Scientist: The target is an HSP20 family protein from Planifilum, possibly a single domain of it, and the binder is a nanobody.

Target sequence: MESGFPWRKWVQLADRFLGEDFWSDLEKEVPDSVPKVDVYHTRSEVIVLVDLPGMEDLSRLQLRTDGQHLMIKGNIPSRYDRLDVSVAERPKGEFHRSIPLGAWVTRHQARARYRRGVLEVRLPKVSAPKTAPIRVREG

Starting nanobody: EVQLVESGGGLVQAGGSLRLSCVASGIPLSFYNLAWYRQPPGNERDWVATIFAATTDYADSVKGRFTVSRDNAKNTLYLQMNSLEPEDTATYYCWDQFNDIWGQGTLVTVSS

Co-folded model of the target and the binder:
């Protein structure tokens, strides 16, 4: 009696319990991570480069930030779905990534441009979200 | 030559609606993030909304009332403004941040 088990929900639940290290090891063993990214820092900005070759229609691409991560969601189209394949290493299909930025950024001043197969996102750095200052008393 | 031209502003009573347009030439809007900003009289420009691809984002003060959209065939960005309040009175601009190109603006006046 094995039908109907919601494996996707189970994987999501295991991720919350087992933590990032578990899933990082699985990703190394299942090379369908999508898409490949680099994150660079200048004094004033975080720059994210995302390999998205062959995108002619960006209507399904979503970019969001919570101030510390860049969330990217979309679909990489497949050109020859019905042909036999002998080596299949290129990523295809739906993807979603949450990319830690290593700095606090402003969400509404982000710049994004897609050119020559690369998505470039620039996010200006800001101070951490404001909290009421707590004066430290020595004594 | 890159140009952004806003239109659709005017006088409207509180609670009313307007749709602003920003027609672009010289850039393909589908591949760039674009933003709506507004400048209330005597104040600095404030961010209103941003669109890139399928992603939209809004300032808290307009969320739920304003909708940004795009028509790629006409290379035109839209801002649908509903439930307008007197505090929405401003000159509205569209902005291409990568090329640092602003439109000339369109004035929206919301009367009480």
């Amino acid at each position: 009696m094995e039908s109907g088990f919601p494996w996707r929900k189970w994987v999501q639940l295991a991720d919350r319990f087992l933590g990032e290290d578990f899933w990082s090891d699985l990703e190394k063993e299942v090379p369908d991570s999508v898409p490949k990214v680099d994150v660079y820092h200048t004094r004033s900005e975080v720059i994210v480069l995302v390999d998205l070759p062959g995108m002619e229609d960006l209507s399904r691409l979503q970019l969001r930030t919570d101030g510390q991560h860049l969330m990217i969601k979309g679909n990489i189209p497949s050109r020859y779905d019905r042909l036999d394949v002998s080596v299949a290493e290129r990523p295809k299909g739906e993807f979603h990534r949450s990319i830690p930025l290593g700095a606090w950024v402003t969400r509404h001043q982000a710049r994004a441009r897609y050119r020559r197969g690369v998505l470039e996102v620039r996010l200006p750095k800001v101070s951490a979200p404001k909290t009421a200052p707590i004066r430290v008393r020595e004594g | 030559e890159v140009q952004l031209v806003e239109s659709g502003g005017g006088l409207v009573q509180a609670g009313g609606s307007l749709r602003l347009s920003c027609v672009a030439s010289g850039i393909p809007l589908s591949f760039y993030n674009l933003a709506w900003y507004r400048q209330p009289p005597g104040n600095e420009r404030d961010w209103v909304a941003t669109i890139f691809a399928a992603t939209t984002d809004y300032a808290d003060s307009v969320k739920g009332r304003f909708t940004v959209s795009r028509d790629n065939a006409k290379n035109t960005l839209y801002l649908q403004m509903n439930s307008l309040e007197p505090e929405d009175t401003a000159t509205y601009y569209c902005w291409d941040q990568f090329n640092d190109i602003w439109g000339q603006g369109t004035l929206v006046t919301v009367s009480s």

Where is the site?

Colleague: It spans the target's Met55 to Arg64 and Arg107 to Arg122, loops and strands where leucines sit among arginines. Nanobody numbering is sequential along the chain. All structures and outcomes here are computed, and none has been checked by experiment.

Scientist: What does the first candidate do, with T50E and T56I in CDR2?

Colleague: The binder's Thr50 grazes the target's His108, and the backbone of Thr56 hydrogen-bonds to Arg64. The pair is predicted to destabilize the complex. No reliable binding pose emerges, so the cause is unclear.

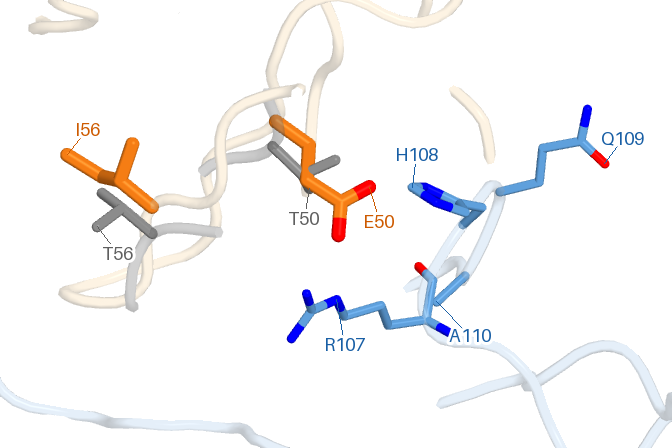
T50E and T56I near target Arg107 to Ala110, with old side chains gray, new ones orange and target residues blue. Throughout, dashed lines are the polar contacts of just the one model drawn; the text goes by what most predictions agree on, which may be fewer bonds.

Scientist: What about A54I, T55Y and D57E, also in CDR2?

Colleague: Ala54 lies against the target's Arg60 and pairs backbones with Leu61. Thr55 hydrogen-bonds to the Leu63 backbone and contacts Leu63 and Arg64, while the binder's Asp57 forms a salt bridge with Arg107. This is a predicted loss, with no dependable pose. Extra bulk may crowd the backbone pairing.

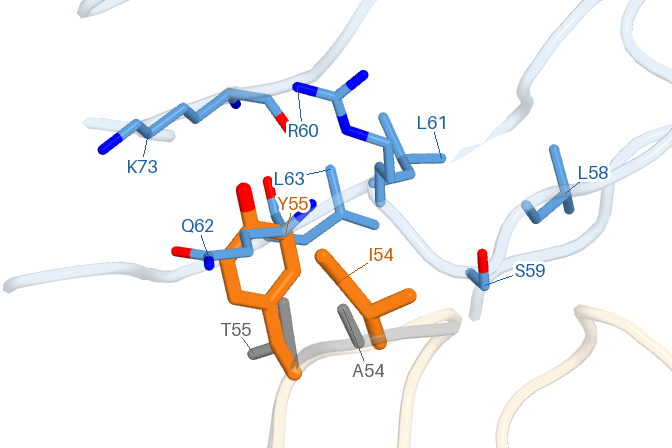
T55Y and A54I overlaid on the parent's pose, beside target Leu58 to Leu63.

Scientist: And N33Y with T50L?

Colleague: Asn33, in CDR1, rests on the target's Arg111 and Ala112 and hydrogen-bonds to the backbone at Ala110 and Ala112. Thr50 skims His108. The candidate is predicted to destabilize the complex, and its placement is uncertain. Tyrosine may be too big so near the target's backbone, though T50L could also contribute.

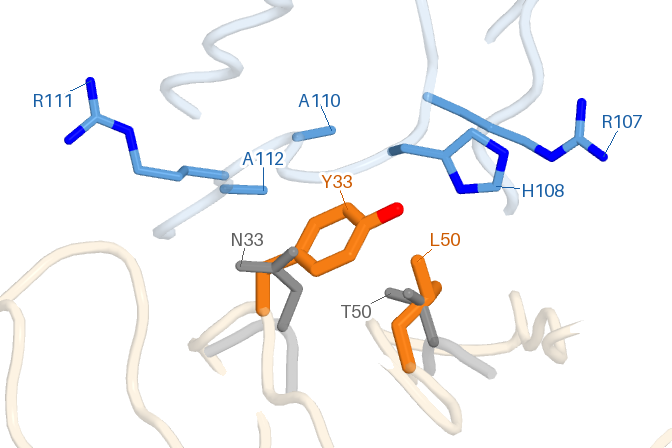
N33Y and T50L with target His108, Ala110, Arg111 and Ala112.

Scientist: How do F31M and A54W fare?

Colleague: Phe31, in CDR1, leans on the target's Leu58 and pairs backbones with Tyr114, as Ala54 does with Leu61. Changing both gives a predicted loss and no trustworthy pose. Losing the ring or adding bulk could each unsettle a pairing, so the starting design remains the parent sequence.

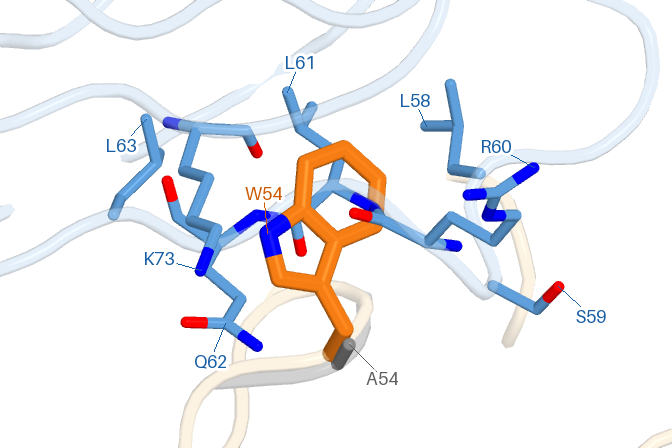
A54W overlaid on the parent's pose, beside target Leu58 to Leu63.

Scientist: What happens with S30T in CDR1 and F98W in CDR3?

Colleague: Ser30 only brushes the target's Leu58, while Phe98 lies across Arg111, Ala112, Arg113 and Glu120. The result is a large predicted gain, and both substitutions enter the parent sequence. Thr30 stays marginal, whereas Trp98 keeps the old contacts and reaches Arg122. A broad indole suits the flat charged groups and long stems of arginines, making it the likelier contributor, although it is not tried alone.

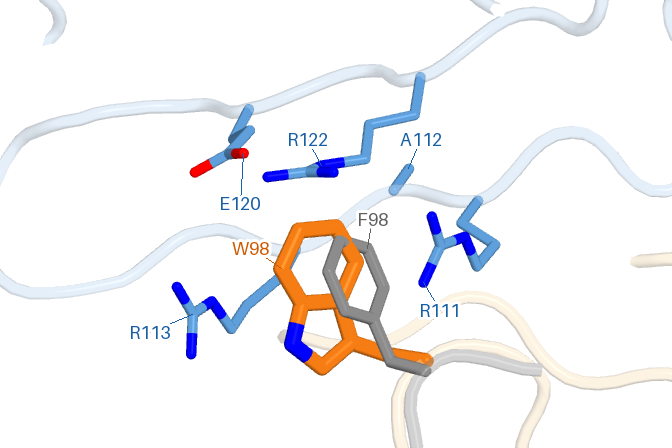
F98W with target Arg111, Ala112, Arg113, Glu120 and Arg122.

Scientist: What of N33T with A53G?

Colleague: Asn33 bonds to the target's backbone at Ala110 and Ala112, and Ala53, in CDR2, sits against Leu58 and Leu61. Together the substitutions are predicted to stabilize the complex, so both are carried forward. Thr33 keeps the Ala112 bonds and Arg111 contact but drops Ala110, and Gly53 hardly meets the leucines. Phe31 picks up the target's Glu56, while the binder's Asp57 loses its salt bridge and Gln97 its hydrogen bond to Ala110. Smaller residues may let the loops settle better, but the contacts alone don't explain the gain.

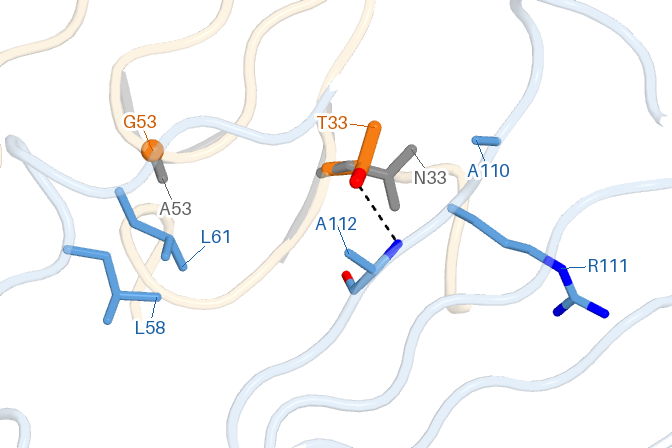
N33T and A53G with target Leu58, Leu61 and Ala110 to Ala112.

Scientist: And G53E by itself?

Colleague: Gly53 makes only glancing contact with the target's Leu58 and Leu61. Glutamate there is predicted to destabilize the complex severely. No convincing pose remains, plausibly because a long, charged side chain has to fit into a tight, greasy spot.

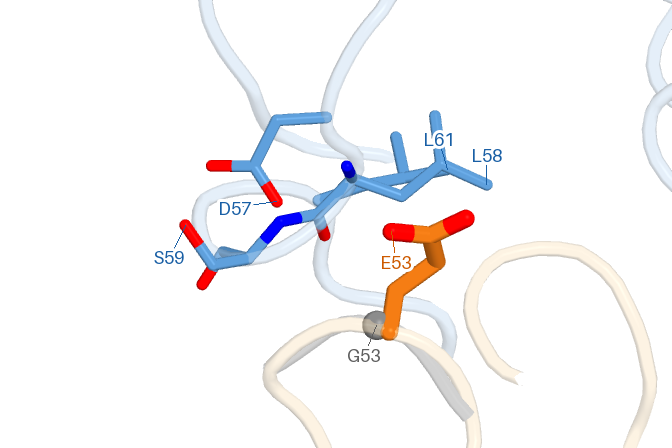
G53E overlaid on the parent's pose, beside target Asp57, Leu58, Ser59 and Leu61.

Scientist: How about Y32R and F52L?

Colleague: Tyr32, in CDR1, rests on the target's Arg113. Phe52, in CDR2, nestles among Leu58, Leu61, Leu63, Ala112 and Leu119. The predicted loss is large, and the pose is unresolved. Arginine would face a like charge, and leucine may underfill the hydrophobic patch; either could be responsible.

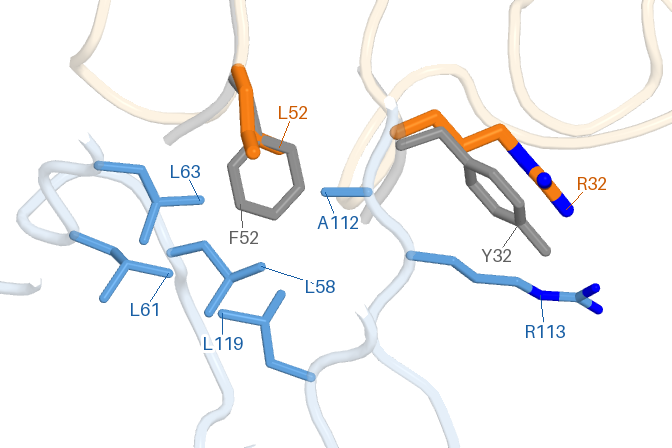
F52L and Y32R with target Leu58, Leu61, Leu63, Arg113 and Leu119.

Scientist: What does T55A do?

Colleague: Thr55 hydrogen-bonds to the target's Leu63 backbone and lies against Leu63 and Arg64. Trimming it is predicted to destabilize the complex. Ala55 just grazes Leu61 and Leu63, although Gln97 regains its bond to Ala110. Alanine probably offers too little, having neither a hydroxyl nor much packing surface.

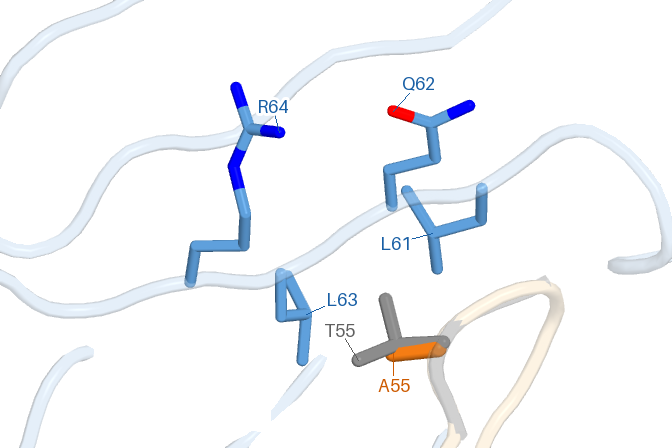
T55A with target Leu61 to Arg64.

Scientist: And D100R, in CDR3?

Colleague: Asp100 has no consistent contact with the target. Arginine brings a predicted gain and joins the parent sequence. It sits near the target's Arg111, a like charge, so its own contact doesn't explain the result. The binder's Asp57 recovers its salt bridge with Arg107, and Gln97 its bond to Ala110, which suggests an indirect effect.

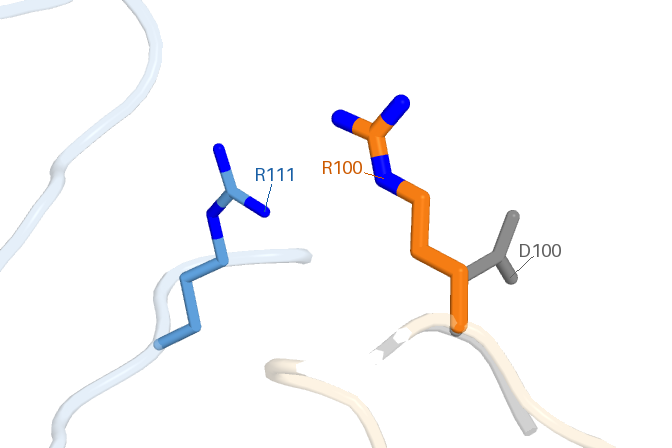
D100R with target Arg111.

Scientist: What comes of P28R with T55S?

Colleague: Pro28, in CDR1, makes no lasting contact, and Thr55 bonds to the target's Leu63 backbone. Predicted binding is essentially unchanged, so neither substitution is kept. Arg28 merely skims Glu56, and Ser55 preserves the hydrogen bond, suggesting that its hydroxyl can stand in for threonine's.

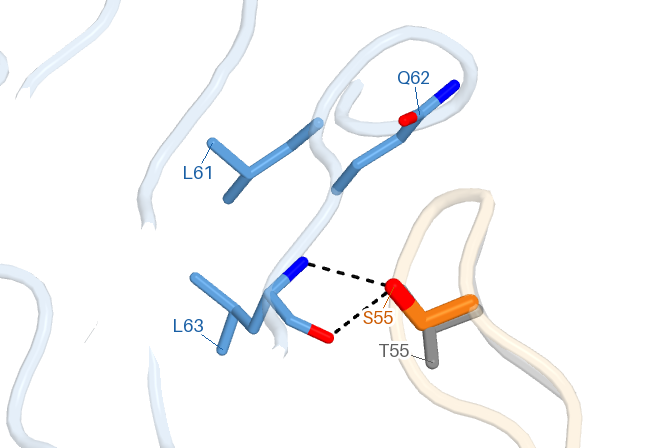
T55S with target Leu61, Gln62 and Leu63.

Scientist: What about G53L and Q97D?

Colleague: Gly53 lightly touches the target's Leu58 and Leu61. Gln97, in CDR3, lies on Gln109 and bonds to the Ala110 backbone. A large predicted loss follows, without a credible pose. Leucine, like glutamate, may be too big at 53, and aspartate lacks glutamine's reach and hydrogen-donating amide. Their effects can't be separated.

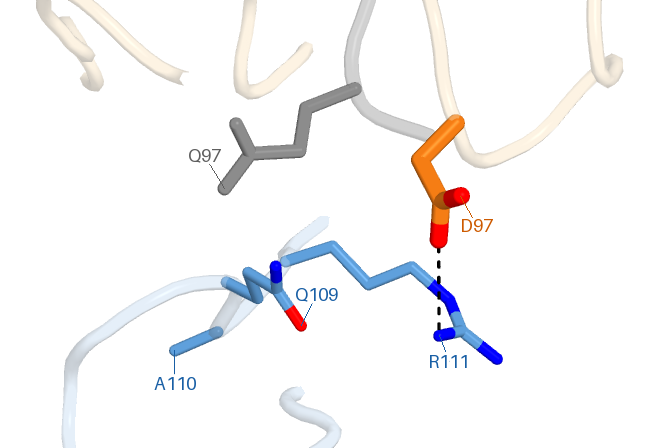
Q97D with target Gln109, Ala110 and Arg111.

Scientist: And Y32W with A54L?

Colleague: Tyr32 contacts the target's Arg113, and Ala54 touches Arg60 while pairing with Leu61. This candidate is predicted to destabilize the complex strongly and has no settled pose. Every enlargement of Ala54 so far accompanies a loss, hinting at limited room, but always alongside other substitutions.

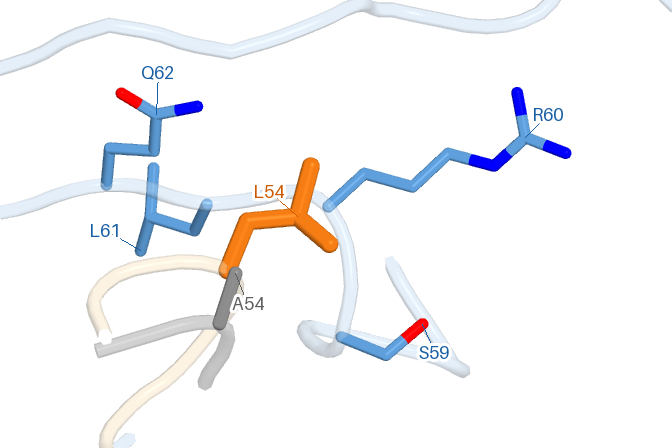
A54L with target Ser59 to Gln62.

Scientist: How do F52Y and D57E turn out?

Colleague: Phe52 fills the target's leucine-rich patch, and the binder's Asp57 pairs with Arg107. The outcome is a predicted loss. Glu57 keeps the salt bridge and also rests against Arg107, but Tyr52 retains only Leu63. That points toward tyrosine, whose polar hydroxyl is probably unwelcome among the leucines.

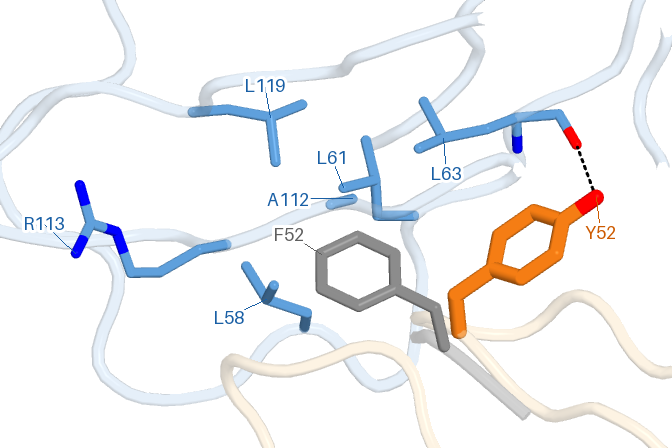
F52Y with target Leu58, Leu61, Leu63, Ala112 and Leu119.

Scientist: What about T30G, T55V and T56I?

Colleague: Thr30 brushes the target's Leu58, Thr55 bonds to the Leu63 backbone, and Thr56 now has no regular contact. These substitutions are predicted to stabilize the complex and are carried forward. Val55 gives up the hydrogen bond but lies against Gln62 and Arg64, and Phe31 adds the target's Asp57. Gly30 remains marginal, and Ile56 finds no steady partner. Valine's packing may replace the bond in a way alanine cannot, though no single substitution can take the credit.

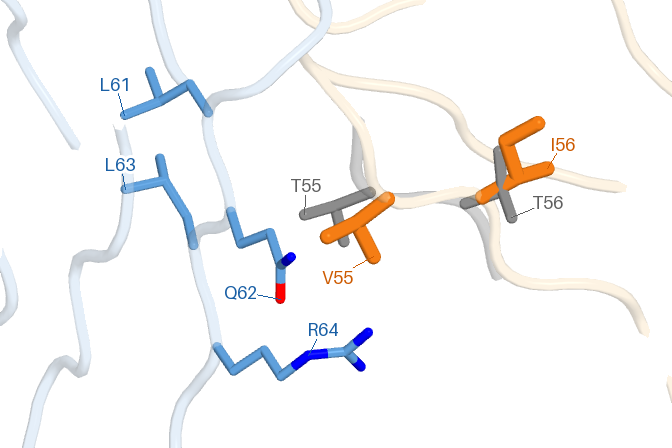
T55V and T56I with target Leu61 to Arg64.

Scientist: Which design is best overall?

Colleague: That last candidate, a large predicted gain over the start, with a confidently modelled interface. It carries S30G, N33T, A53G, T55V, T56I, F98W and D100R.

Final nanobody: EVQLVESGGGLVQAGGSLRLSCVASGIPLGFYTLAWYRQPPGNERDWVATIFGAVIDYADSVKGRFTVSRDNAKNTLYLQMNSLEPEDTATYYCWDQWNRIWGQGTLVTVSS

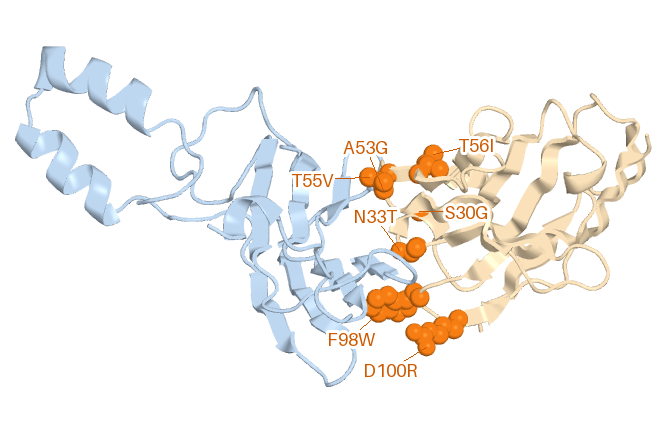
The final complex, with the target pale blue, the binder pale orange and side chains that differ from the start as orange spheres.

Scientist: So what does this target want from a binder?

Colleague: The predictions favor backbone pairing from the binder's Phe31, Thr33 and Ala54 to the target's Tyr114, Ala112 and Leu61. Around that, they favor phenylalanine at 52 in the leucine patch, tryptophan at 98 across the arginines, Tyr32 on Arg113, and Gln97 reaching the Ala110 backbone. Positions 33, 53 and 54 do best small, and 55 seems to need a hydroxyl or compact branched packing. Arginine at 100 is favored, perhaps indirectly. The clearest thing to avoid is glutamate at 53. On the weaker evidence of combined substitutions, the predictions also disfavor bulk at 33, 53 and 54, and a smaller or more polar side chain at 52.